# Mutating a minibinder against Geobacillus G39P

The target is the replicative helicase inhibitor G39P N-terminal domain-containing protein from Geobacillus.

Target sequence: MTKKETALLLKHIYALYPNNFPIDEDVLPAMIETWTEVLKDRKYEEIFERLVQYAKENRFPPTPADLCYKEIKPPYFEEYVHDPNAGEDW

Starting binder: MSWKEFIKKMEDFVKEQGIDLYEGDEELVIIFLRYLIIGHKSGDYEKAFKEFAKEIREYLEKKANS

A model of the two together, with the target as the first chain:
């Protein structure tokens, strides 16, 4: 993810959790840099879909780790439960 | 004015300027997020929106003069 995509993600999180997301306008650049480093190898569209699903079940804002999806590798797992398209519905 | 109405008012303003927030640069998104925070913390959405609109206009003037 780019810094701009991270800023978009943080905007969505703040809109969902304005009372519980401890973000200050003075620390936004540092927060964007840190979140971008953790999420740099991820795709924005997939992380955003993860945020939507997370928000259905959780009252408190996510950490970057909460949004990192886990890929199920076919040789060792049943794909029925982990359909690659399941994120489109969340 | 509610939180959701405030967010929509800011989104509508950006769109009226001919800007797509998702295609804009990082600076634009930071301005948007900053004023969400300011509006929420102050509880005065009308004042926060007024200052947001002013900063968006200054951003656009800066980009046009670059």
């Amino acid at each position: 993810m780019t810094k701009k995509e991270t800023a978009l993600l943080l905007k969505h999180i703040y809109a969902l959790y304005p009372n519980n997301f401890p973000i200050d306008e003075d620390v936004l650049p540092a927060m964007i840099e840190t979140w971008t480093e953790v999420l740099k190898d991820r795709k924005y569209e997939e992380i955003f879909e993860r945020l939507v699903q997370y928000a259905k079940e959780n009252r408190f804002p996510p950490t970057p780790a909460d949004l990192c999806y886990k890929e199920i590798k076919p040789p060792y797992f049943e794909e029925y439960v982990h359909d690659p398209n399941a994120g489109e519905d969340w | 004015m509610s939180w959701k109405e405030f967010i929509k008012k800011m989104e509508d303003f950006v769109k009226e300027q001919g800007i797509d927030l998702y295609e804009g640069d990082e600076e634009l998104v930071i301005i948007f997020l900053r004023y969400l925070i300011i509006g929420h913390k102050s509880g005065d959405y009308e004042k926060a929106f007024k200052e947001f609109a002013k900063e968006i206009r200054e951003y656009l003037e800066k980009k046009a003069n670059s």

Every structure and binding change described here is a computed prediction, not a measurement.

## E11T and K41L

With E11T and K41L, predicted binding goes down. Lys41, on the binder's second helix, forms salt bridges with the target's Asp24 and Glu25, whereas leucine only rests against Asp24. On the binder's first helix, Glu11 grazes target Lys11, and threonine makes no steady contact. Both mutations remove a charge near an opposite one, so either could be responsible. The starting design remains the running best.

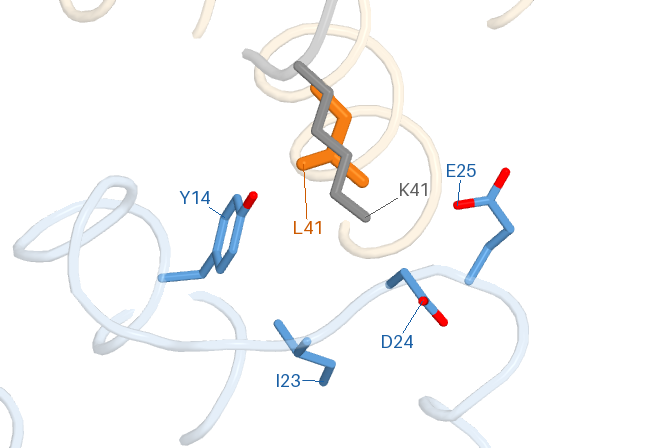
K41L near target Tyr14, Ile23, Asp24 and Glu25, with the old side chain in gray, the new one in orange and target residues in blue. In every panel, a dashed line is a polar contact in that particular model; the text goes by what most predictions agree on, which may be fewer bonds.

## K41R

K41R yields a binder predicted to grip the target about as firmly as the running best. Arginine keeps the positive charge but gives up the salt bridges, only brushing target Ile23 and Asp24. This suggests that those particular bridges are dispensable, at least while a positive charge stays nearby. The binder keeps Lys41.

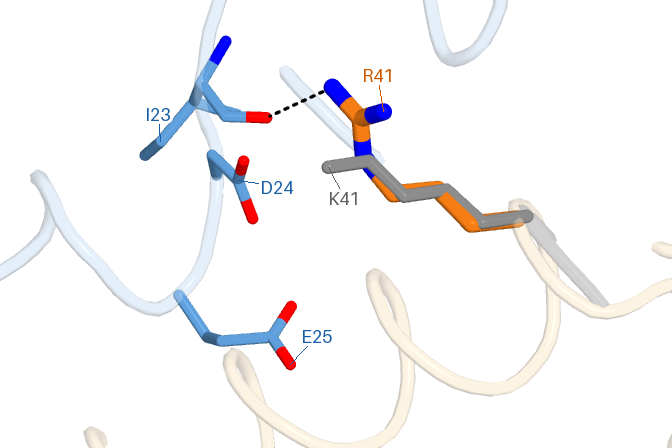
K41R beside target Ile23, Asp24 and Glu25.

## L33I and H40K

Against the running best, the L33I and H40K mutant is predicted to win on binding. Both positions lie on the binder's second helix. Leu33 sits against target Leu10, Lys11, Tyr14 and Leu28. Isoleucine, which branches closer to the backbone, keeps Lys11 and Leu28 and trades the others for Ala7.

At binder position 40, lysine preserves histidine's packing against target Tyr14 and Pro18 and its hydrogen bond to Asn19, but drops the bond to Pro18's backbone. Binder Gly24 also loses a backbone hydrogen bond to target Lys4. These contacts do not readily explain the gain, and neither mutation can claim it alone. Both carry forward.

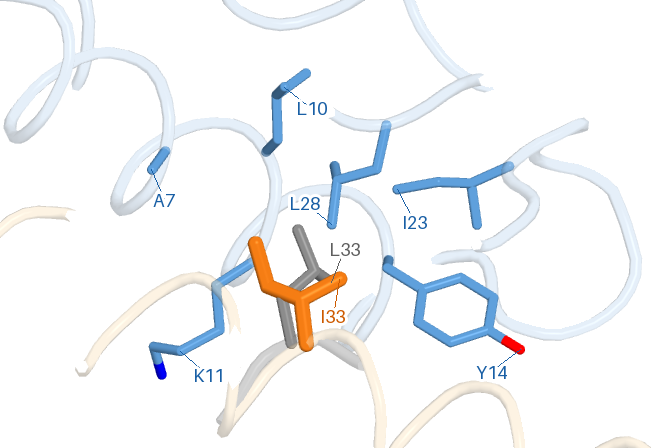
L33I among target Ala7, Leu10, Lys11, Tyr14, Ile23 and Leu28.

## L36M

The L36M mutant outperforms the running best in predicted binding. Leu36, on the binder's second helix, contacts target Tyr14, while methionine also reaches Lys11 and Ala15. Its longer, flexible side chain probably fits better along this face of the target helix. Elsewhere, binder Glu11 gains packing against target Lys11, while binder Ile7 and Ile37 lose touch with target Ala15 and Glu25, respectively. Met36 joins the running best.

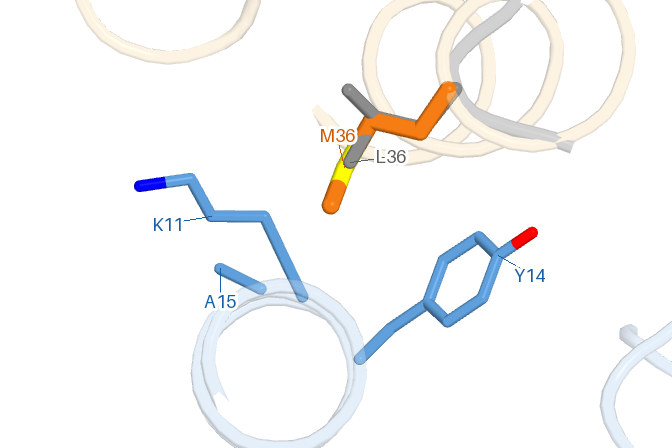
L36M beside target Lys11, Tyr14 and Ala15.

## Y22F, E26R and K40L

Introducing Y22F, E26R and K40L sharply decreases predicted affinity. The mutant cannot be placed on the target with confidence, so only the old contacts offer clues.

Tyr22, in a binder loop, hydrogen-bonds to target Glu5 and Glu45, and phenylalanine lacks its hydroxyl. Binder Glu26 lies against target Lys4, where arginine would bring like charges together. Binder Lys40 donates a hydrogen bond to target Asn19, which a leucine side chain cannot do. Which of these matters is unresolved, and none of the mutations is kept.

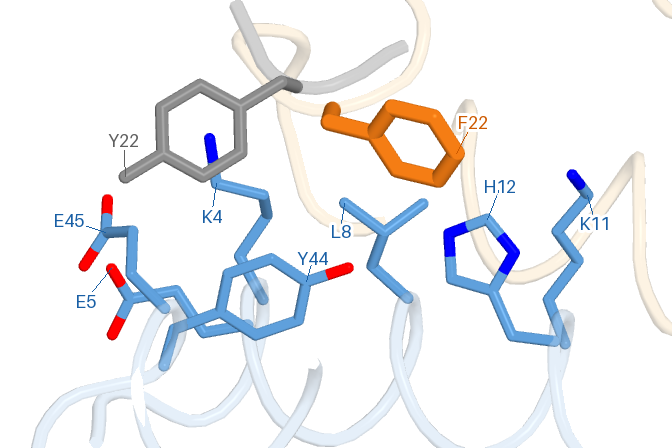
Y22F laid onto the earlier design's pose, near target Lys4, Glu5, Leu8, Tyr44 and Glu45.

## L21D, I30M and M36W

For complex formation, the predicted consequence of L21D, I30M and M36W is a large loss. Leu21, in the binder's loop, skims target Lys4, Leu8 and Lys11, while aspartate holds no steady contact. Binder Met30 meets target Ile32 as isoleucine does, and binder Trp36 has the same partners as methionine.

Around them, however, the interface shifts. Binder Trp3 loses its packing with target Ala15, and binder Glu11 loses its salt bridge to target Lys11, which now bonds to binder Tyr22. The bulky new tryptophan may displace its neighbors, though it is not tested alone. The running best stands.

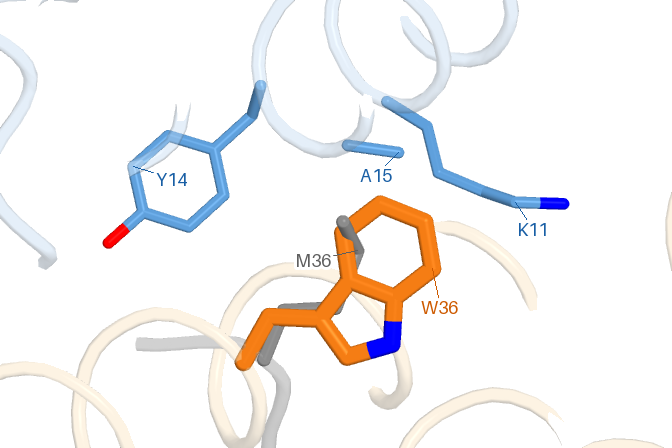
M36W beside target Lys11, Tyr14 and Ala15.

## K63L

With K63L, predicted binding stays put. Position 63 is on the binder's third helix, and neither side chain has a lasting contact with the target. Binder Glu11 stops packing against target Lys11 at no apparent cost. The mutation is not kept.

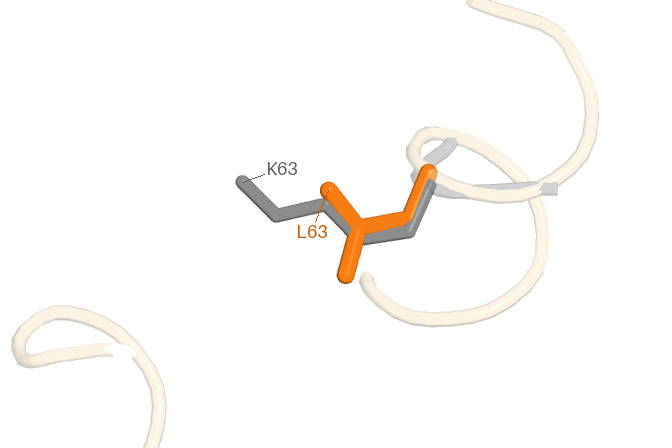
K63L, with no target residue close enough to draw.

## E58A

E58A yields a binder expected to hold the target about as firmly as the running best. This is another position on the binder's third helix, where neither glutamate nor alanine engages the target, which probably explains the indifference. Glu58 stays.

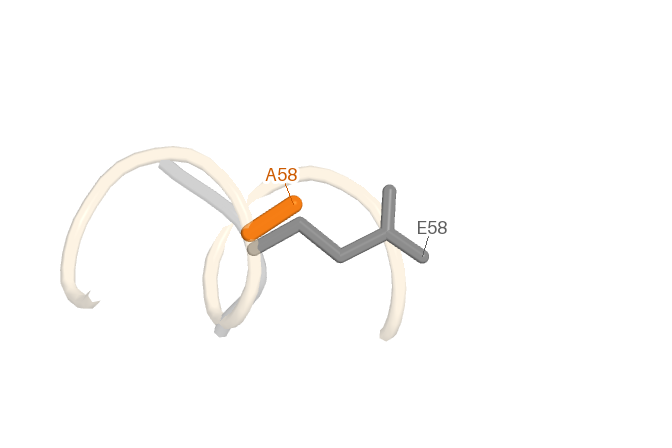
E58A, with no target residue within drawing range.

## G24F and I33F

Against the running best, G24F with I33F is predicted to lose heavily on binding. In the binder's loop, position 24 keeps a backbone hydrogen bond to target Lys4 with either residue. Binder Ile33 touches target Lys11 and Leu28, and phenylalanine adds Leu10, Tyr14 and Ile23.

Meanwhile, binder Ile30 parts from target Ile32, and binder Tyr22 from target Tyr44. Touching more residues need not mean fitting better: the ring at 33 may prop the surfaces apart, or the loop may need glycine's flexibility. Both mutations are dropped.

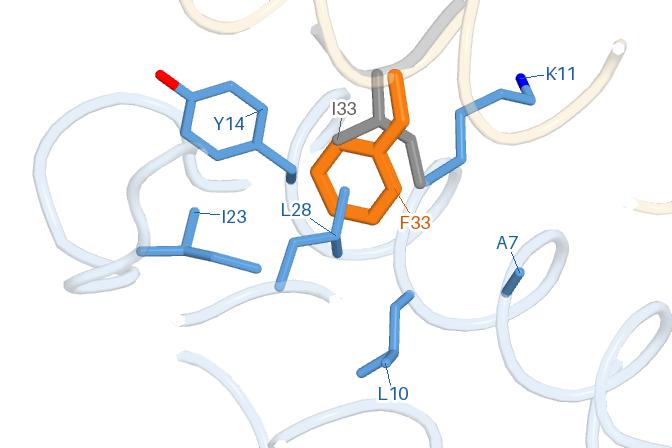
I33F among target Ala7, Leu10, Lys11, Tyr14, Ile23 and Leu28.

## E23D, I33K and M36W

The mutant carrying E23D, I33K and M36W falls far short of the running best in predicted binding. No reliable bound arrangement emerges, so its contacts are unknown. In the running best, loop residue Glu23 only grazes target Lys4, while Ile33 nestles against target Lys11 and Leu28.

Lysine at 33 would put a charge into a largely hydrophobic patch beside another lysine. M36W also appears in a heavy loss again, which adds suspicion without proving blame. The running best is unchanged.

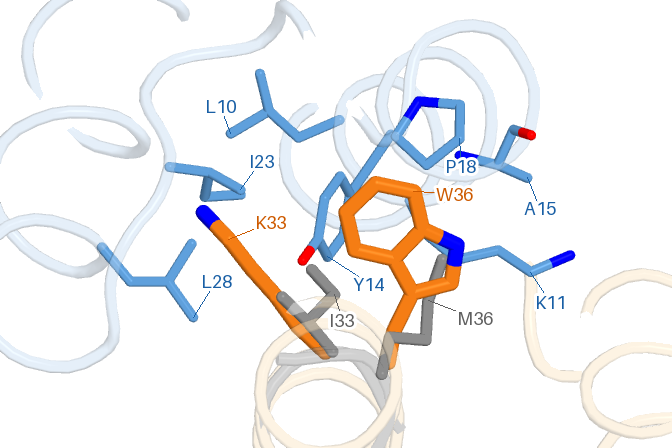
I33K and M36W laid onto the earlier design's pose, near target Leu10, Lys11, Tyr14, Ala15 and Leu28.

## L21R and F32L

Introducing L21R and F32L lowers the computed affinity. Arginine at binder position 21 gives up leucine's faint contacts with target Lys4, Leu8 and Lys11. Phe32, on the binder's second helix, presses against target Lys11, which the smaller leucine hardly reaches here.

Binder Tyr22 also loses its backbone hydrogen bond to target Lys4 and its packing with Leu8, although binder Ile7 regains target Ala15. One possibility is that a positive charge near the target's lysines unsettles the loop. This pair is set aside.

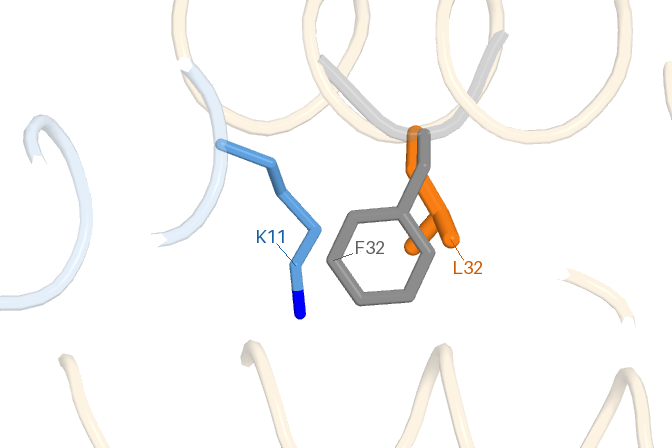
F32L beside target Lys11.

## E26Q

E26Q makes essentially no difference to predicted complex formation. Glu26, early in the binder's second helix, lies against target Lys4, and glutamine touches both Lys3 and Lys4. A neutral side chain of similar shape seems to serve equally well, so the negative charge is probably not essential. The running best retains Glu26.

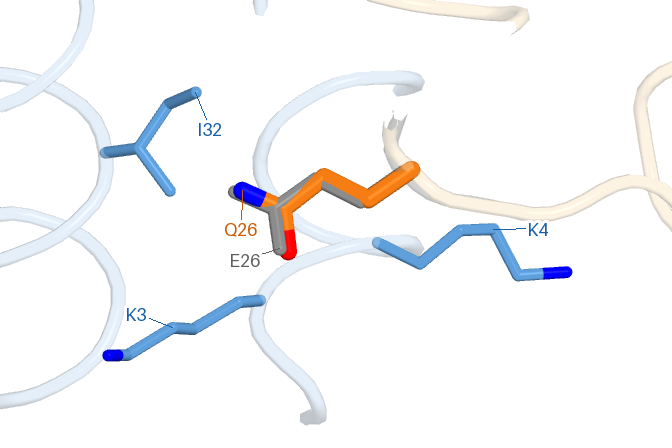
E26Q near target Lys3, Lys4 and Ile32.

## W3M and E11Q

With W3M and E11Q, predicted binding drops steeply. Trp3, on the binder's first helix, covers target Tyr14, Ala15 and Pro18 and hydrogen-bonds to Ala15's backbone. Methionine has neither the broad ring nor its NH donor, and keeps only Tyr14.

Glutamine at binder position 11 reduces a salt bridge with target Lys11 to a glancing touch, and binder Arg34 loses its bridge to target Glu25. Lost packing and lost charge pairing are both plausible causes, and this mutant cannot separate them. Neither mutation is kept.

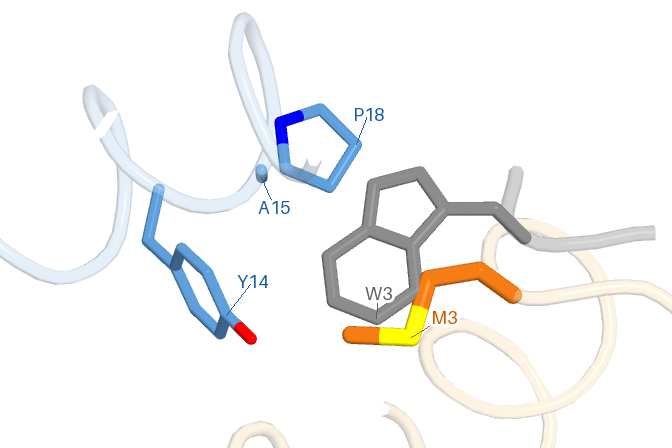
W3M beside target Tyr14, Ala15 and Pro18.

## E26D, I37N and K40I

E26D, I37N and K40I yield a binder predicted to grip far less firmly than the running best. Binder Asp26 still touches target Lys4. Binder Ile37 packs against target Tyr14, Ile23 and Asp24, while asparagine stays against Tyr14 and hydrogen-bonds to it and to Ile23's backbone. Binder Ile40 keeps target Pro18 but loses the bond to Asn19, and neighboring Lys41 loses its salt bridge to target Asp24.

New hydrogen bonds must repay the cost of pulling polar groups out of water. Those at 37 may fail to do so, or the other changes may outweigh them. The running best stands.

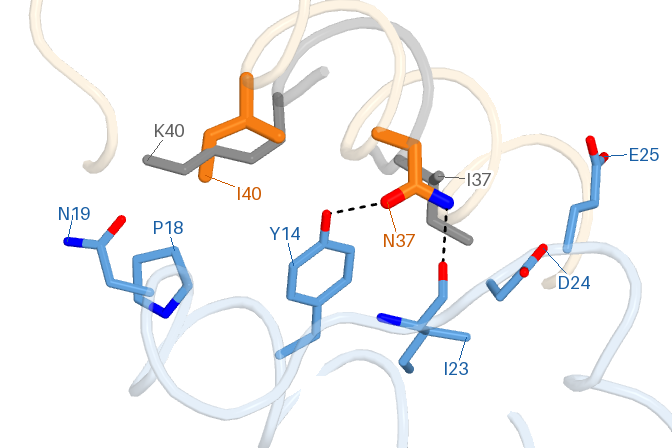
I37N and K40I near target Tyr14, Pro18, Asn19, Ile23, Asp24 and Glu25.

## I19L, Y22I and F32L

Against the running best, the I19L, Y22I and F32L mutant comes out ahead on predicted binding. Binder loop position 19 has no steady target contact before or after. At binder position 22, isoleucine keeps the backbone hydrogen bond to target Lys4 but sheds tyrosine's bonds to Glu5 and Glu45 and its packing with Leu8 and Tyr44. Binder Leu32 sits against target Lys11 as phenylalanine does, and binder Ile7 regains target Ala15.

The contacts leave the gain largely unexplained. They do suggest that Tyr22's hydroxyl is dispensable, and that the earlier loss with F32L owes more to L21R or to that combination. All three mutations carry forward.

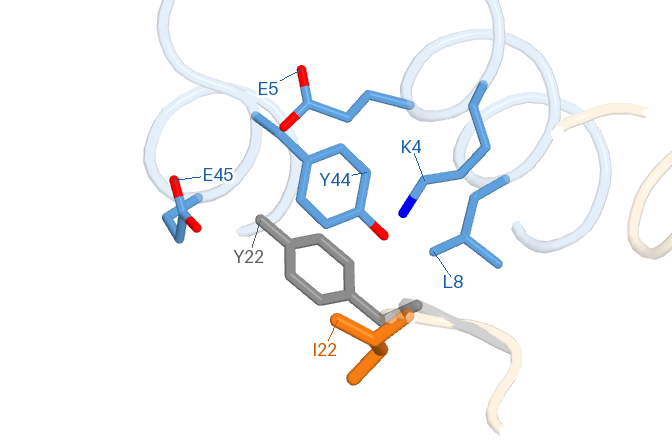
Y22I near target Lys4, Glu5, Leu8, Tyr44 and Glu45.

## K4M

The K4M mutant roughly matches the running best in predicted binding. The binder's own Lys4, on its first helix, makes no lasting target contact. Methionine just brushes target Ala15, apparently too lightly to matter, and is not kept.

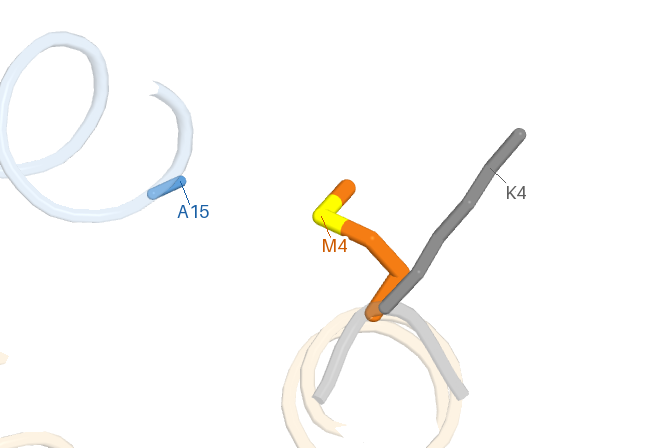
K4M near target Ala15.

## The final design

The overall best carries I19L, Y22I, F32L, L33I, L36M and H40K. It is predicted to bind far better than the starting design, with a confidently modelled interface.

Final binder: MSWKEFIKKMEDFVKEQGLDLIEGDEELVIILIRYMIIGKKSGDYEKAFKEFAKEIREYLEKKANS

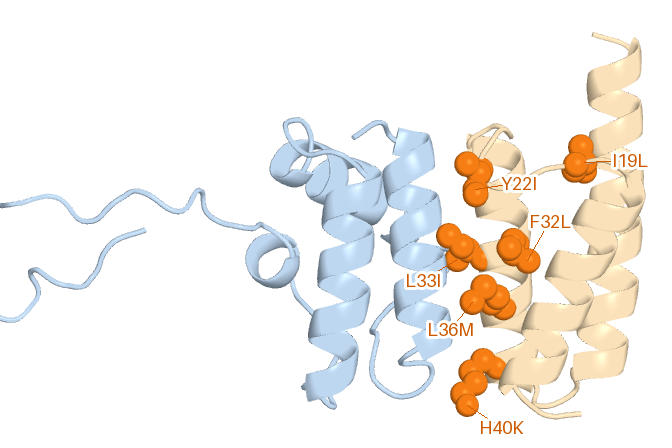
The whole final complex, with the target in pale blue, the binder in pale orange and side chains that differ from the start as orange spheres.

## What this target wants from a binder

The predictions favor medium-sized hydrophobic side chains along the binder's second helix. Val29, Ile30, Leu32, Ile33, Met36 and Ile37 cover a target surface that includes Ala7, Leu8, Lys11, Tyr14, Ala15, Ile23, Leu28 and Ile32. Flexible methionine at 36 has the clearest support, as the only gain traced to a single mutation.

Around that core, the favored design lays Trp3 over target Tyr14, Ala15 and Pro18, and offers target Asn19 a hydrogen bond from Lys40. Binder Glu11, Arg34 and Lys41 pair with target Lys11, Glu25 and Asp24, respectively. Binder position 22 holds target Lys4 through its backbone and needs no aromatic ring. Glutamine at 26, arginine at 41 and the mutations tried at 4, 58 and 63 make little predicted difference.

The warnings are less certain, because every loss involves several mutations. On the binder, the predictions lean against large aromatics at 33 or 36, charged or polar residues at 21, 33 or 37, aliphatic replacements for Lys40, and giving up Trp3 or Glu11.